# A nanobody at the surface of a bacterial aldehyde-activating protein

The starting design is a nanobody whose CDR3 loop lies along the target's C31, H70, M86 and W123, while CDR2 meets the region around target V43 and I44. CDR1 and the framework add contacts, with binder F37 and F47 resting on target H89.

Target sequence: MTKAYSGSCHCGSVRFKAEVDLAQGTSRCNCSICTKSRFWKAVIASDAFTLTAGEDQIGQYRFGSETIIHCFCTRCGVKPFGRVEMGEHGSFVAINVACLDQLSPEDFSALPIAYENGREDDWDNAPIPTAYL

Starting nanobody: QVQLQESGGGLVQAGGSLRLSCAASGRNINLPSMGWFRQAPGKEREFVAAISNQNGRTNYADSVKGRFTISRDNAKNTVYLQMNSLKPEDTAVYYCAAHRIPPGNNYLRYWGQGTQVTVSS

The complexes described here are models, and every binding outcome is a prediction drawn from them. Residues are numbered sequentially along each chain, without an antibody numbering scheme. Mutations are always in the binder, and each variant is built on, and compared with, the best design so far.

## CDR3 and the edge of CDR2

Q: Binder P102 packs against target W123. What does P102N do to complex formation?

A: Complex formation is predicted to be favoured, and the mutation is kept. N102 still lies against W123 and adds hydrogen bonds to target D121 and the G118 backbone. Its amide probably satisfies polar groups that proline cannot.

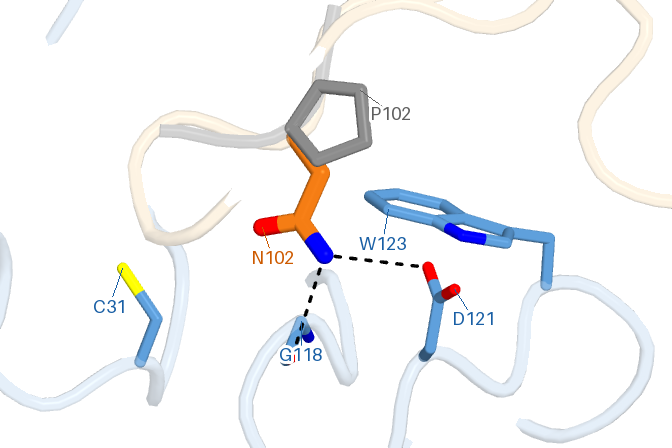
P102N beside target C31, G118, D121 and W123, with the old side chain gray, the new one orange and the target's residues blue. Throughout, dashed lines are the polar contacts of just the one model drawn; the text follows the consensus of the predictions, so the two can differ.

Q: Binder N105 hydrogen-bonds through its backbone to target S65. Would I regret ordering N105S?

A: No, predicted binding improves, and S105 is carried forward. The backbone bond persists, so the local contacts do not explain the gain. Farther away, binder Q1 picks up target D124 and binder P32 meets target F92.

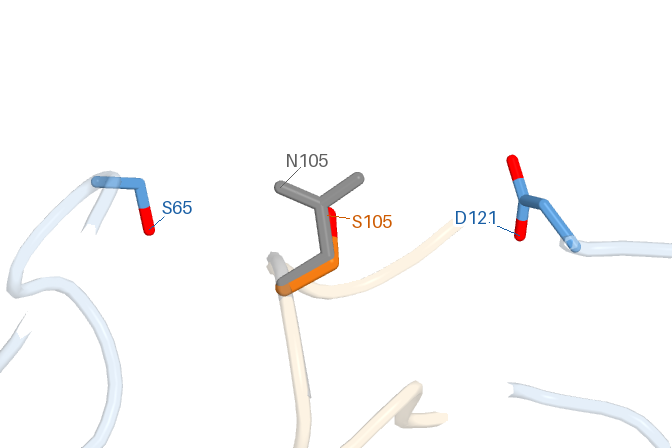
N105S with target S65 and D121.

Q: Binder R57 forms a salt bridge with target D47, I101 touches target V43, V84 and M86, and P103 sits against target C31, C34 and K41. Should I expect R57P, I101V and P103L together to boost binding?

A: Yes, a large boost is predicted, and all three stay. P57 has no lasting contact, and V101 keeps target V43 and V84. L103 reaches among target C34, F39, K41, I68, H70 and A94, preserving the backbone bond to H70. Filling this largely nonpolar pocket is a plausible reason, though no variant separates the three mutations.

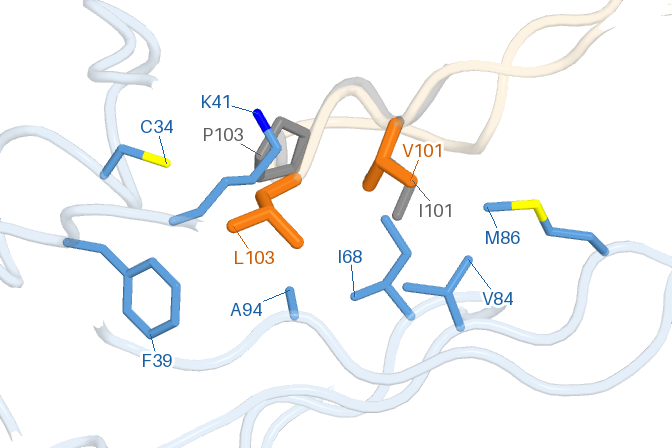
P103L and I101V among target C34, F39, K41, I68, V84, M86 and A94.

## CDR2 and the flank of CDR3

Q: Binder A50 touches target H89, Q54 lies on target D21 and I44 and bonds to the D21 backbone, and Y107 rests on target E85 and M86. How do A50Y, Q54W and Y107W affect complex formation?

A: It is predicted to be strongly disfavoured, so the set is dropped. Y50 reaches target G90, W54 trades D21 for target T2 and E19, and W107 bonds to the E85 backbone. Binder S33 loses its bond to H89. The added bulk may crowd the interface, but no single ring can be blamed.

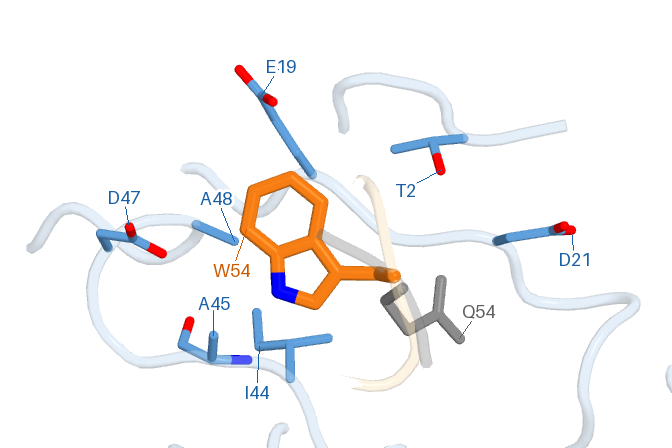
Q54W near target T2, E19, D21, I44 and A45.

Q: Binder N55 bonds to the backbone of target E19 and A45 and lies against A45 and A48. Is N55S an order I'd regret?

A: Not really: predicted binding is about the same, and N55 stays. Serine only grazes target A45, D47 and A48, which suggests that the asparagine's hydrogen bonds add little overall.

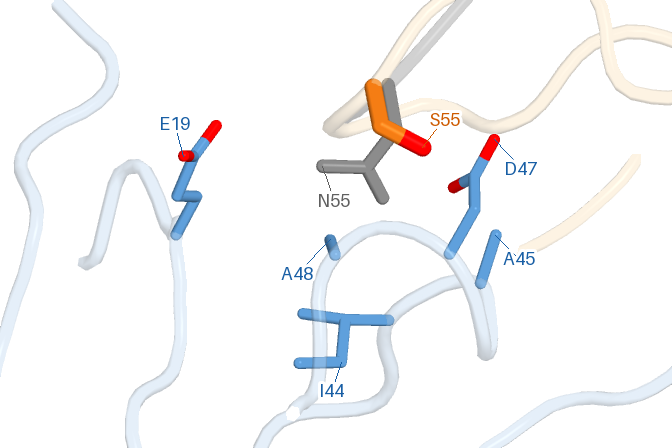
N55S with target E19, A45, D47 and A48.

Q: Binder S52 sits against target F92. Is S52L likely to strengthen binding?

A: No, a steep decline is predicted, and serine remains. L52 touches both F92 and target A45, while binder N55 loses A45 and binder F37 loses target E88. Leucine suits such neighbours chemically, so the trouble is probably a lack of room.

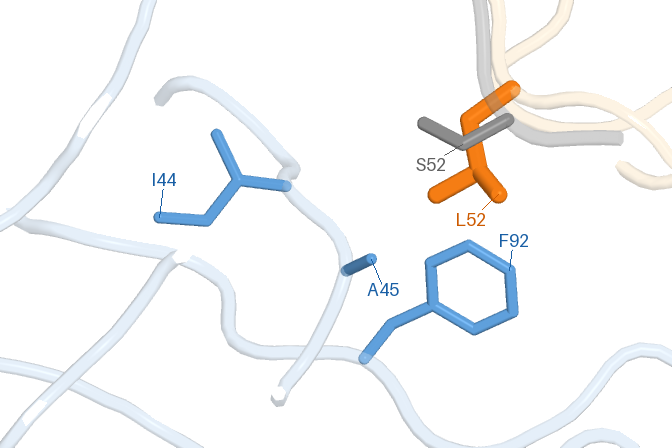
S52L beside target I44, A45 and F92.

Q: Binder S105 makes its backbone bond to target S65. What is the outlook for the complex with S105R?

A: Complex formation is predicted to be essentially unaffected, and S105 is retained. Arginine keeps that bond, adds a salt bridge to target D121 and bonds to the target R119 backbone. These gains may only repay the cost of removing water from a flexible, charged side chain and holding it still.

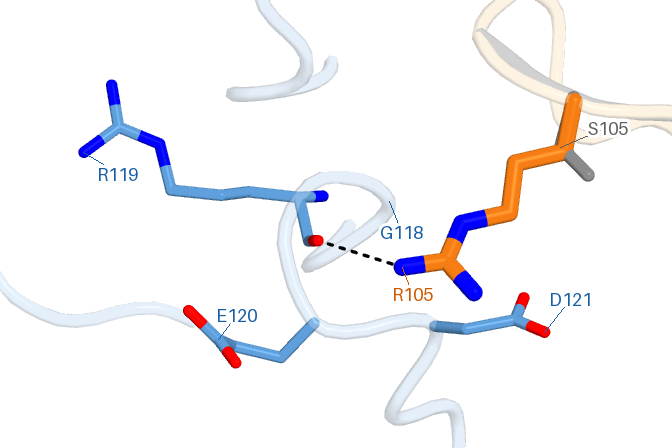
S105R near target G118, R119, E120 and D121.

Q: With binder S52 resting on target F92, would I be sorry to have ordered S52I?

A: Probably, since predicted binding gets much worse, and the variant is set aside. Isoleucine touches target A45 and F92 and disturbs the same contacts as leucine. Moving the branch point apparently does not relieve the crowding.

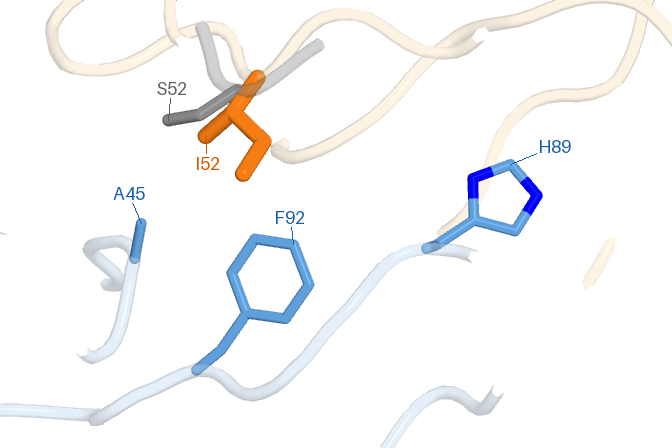
S52I with target A45, H89 and F92.

Q: Should I expect a boost from S52Y, which replaces that same serine next to target F92?

A: No, the models point to a sharp decline, and S52 stays. Tyrosine touches target V43 and F92, but the nanobody shifts: binder R27 leaves target N125 and A126, and binder N28 bonds to the backbone around target W123. All three larger residues fare badly, suggesting that this spot needs a small one.

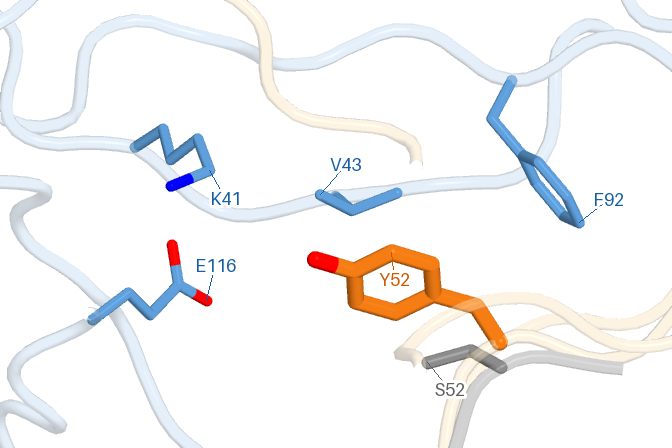
S52Y with target K41, V43, F92 and E116, the old binder laid onto the new pose.

Q: Binder Q54 lies against target D21 and I44, bonding to the D21 backbone. How does the complex fare with Q54S?

A: Its formation is predicted to be disfavoured, so glutamine is kept. S54 makes no stable contact, and neighbouring binder N55 loses its bonds to the target backbone. Serine is probably too short to span the gap that glutamine bridges.

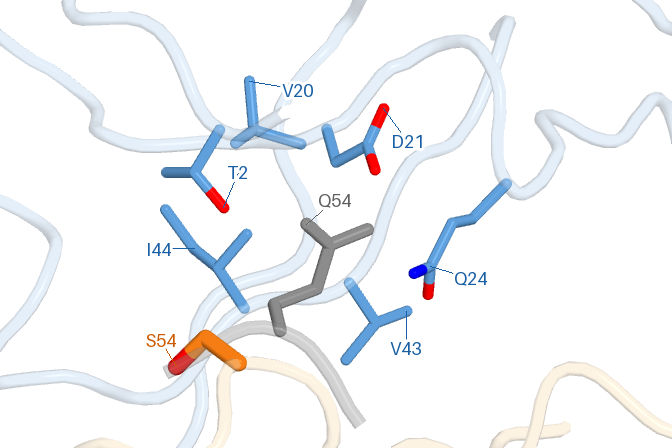
Q54S near target V20, D21, V43 and I44.

## CDR1 and CDR3 around target M86 and H89

Q: Binder M34 only brushes target H89, S105 bonds to target S65, and Y107 covers target E85 and M86. Would I regret combining M34Y, S105K and Y107K?

A: Probably: predicted binding is far weaker, and none is adopted. The nanobody moves, and the new side chains find no steady partners on the target. Losing the ring at 107 may contribute, but this combination cannot apportion the loss.

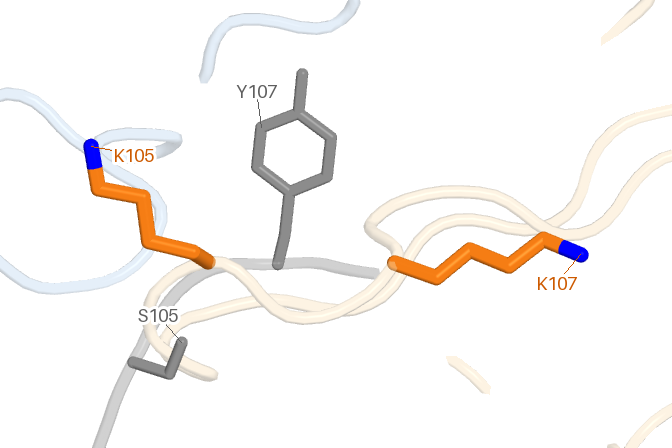
S105K and Y107K, with the old binder laid onto the new pose and no target residue close enough to draw.

Q: Binder R27 contacts target Y115, N125 and A126, S33 bonds to target H89 and touches F92, and N102 bonds to target G118 and D121. Will R27E, S33D and N102S together help binding?

A: No, a large drop is predicted, and the set is discarded. The pose changes, E27 merely skims target D124, D33 hardly reaches F92, and S102 retains only target W123. Lost hydrogen bonds and new negative charges near an acidic surface could both matter.

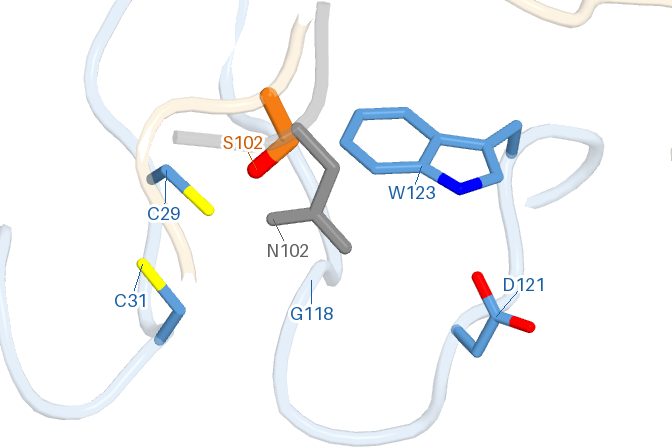
N102S with target C31, G118, D121 and W123.

Q: Binder S33 touches target H89 and F92 and hydrogen-bonds to the histidine. What does S33L mean for complex formation?

A: It is predicted to become less favourable, and S33 remains. Leucine keeps F92 but loses H89, as does binder A50. A small hydroxyl seems to suit the histidine better than a bulky hydrocarbon.

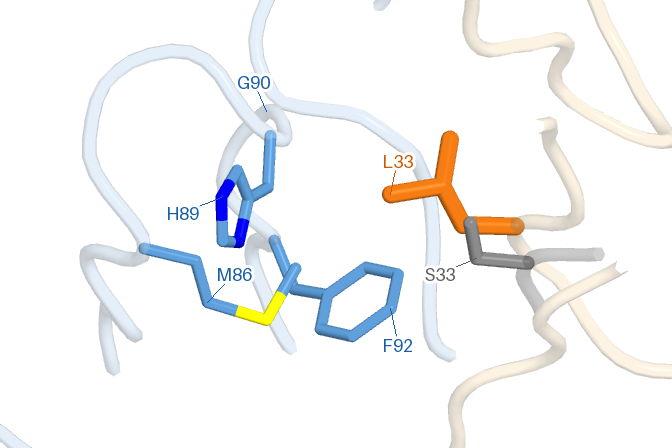
S33L beside target M86, H89, G90 and F92.

Q: Binder G35 is only just in reach of target H89. Is G35S something I'd regret ordering?

A: Probably, as modelled binding gets worse, so glycine stays. S35 and binder R109 gain hydrogen bonds to H89, but binder S33 loses its own and binder F37 leaves target E88. The added side chain may disturb an arrangement that already fits.

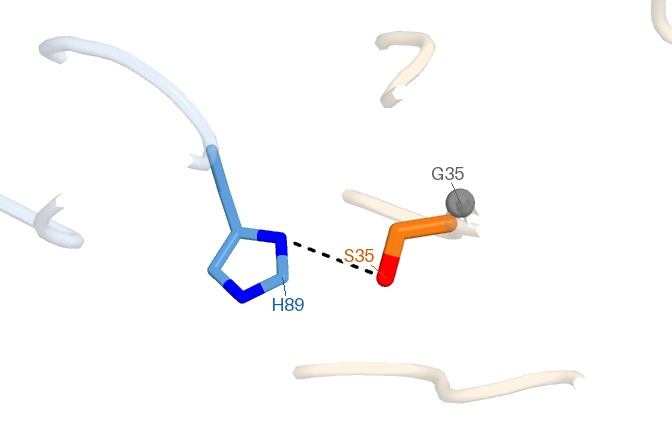
G35S next to target H89.

Q: Binder Y107 packs against target E85 and M86. Should I expect Y107K alone to boost binding?

A: No, expect a large decline in predicted binding, which leaves Y107 in place. Despite the glutamate at target position 85, lysine finds no lasting contact. The nanobody shifts and binder S33 loses its bond to target H89. The ring's broad contact with M86 probably helps hold the pose.

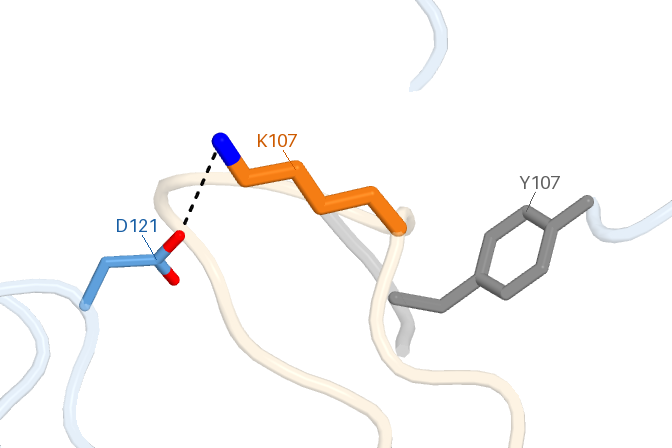
Y107K with target D121, the old binder laid onto the new pose.

## The whole interface

The best design overall carries R57P, I101V, P102N, P103L and N105S. It is predicted to bind far better than the start, and its interface is modelled with confidence.

Final nanobody: QVQLQESGGGLVQAGGSLRLSCAASGRNINLPSMGWFRQAPGKEREFVAAISNQNGPTNYADSVKGRFTISRDNAKNTVYLQMNSLKPEDTAVYYCAAHRVNLGSNYLRYWGQGTQVTVSS

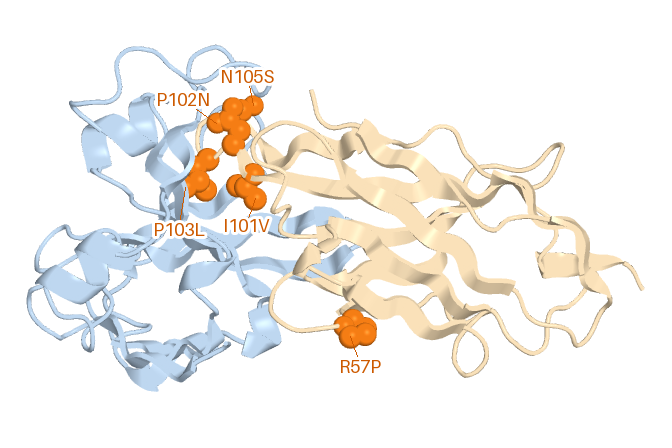
The final complex, with the target pale blue, the binder pale orange and side chains that differ from the start as orange spheres.

The predictions favor a CDR3 that combines hydrogen bonding with nonpolar packing. Binder position 102 does well with an amide facing target G118 and D121, and 107 with tyrosine against target M86. Leucine at 103 fills the pocket by target F39 and I68, though its benefit is seen only together with V101 and P57. Serine and arginine do about equally well at 105.

In the other loops, the models prefer glutamine's reach at binder position 54, while 55 tolerates serine. Near target H89 and F92 they favor small residues: serine at binder positions 33 and 52, and glycine at 35. They argue against adding bulk there, shortening Q54 or replacing Y107 with lysine. On this target, a new contact is a poor guide to predicted binding unless the surrounding fit survives.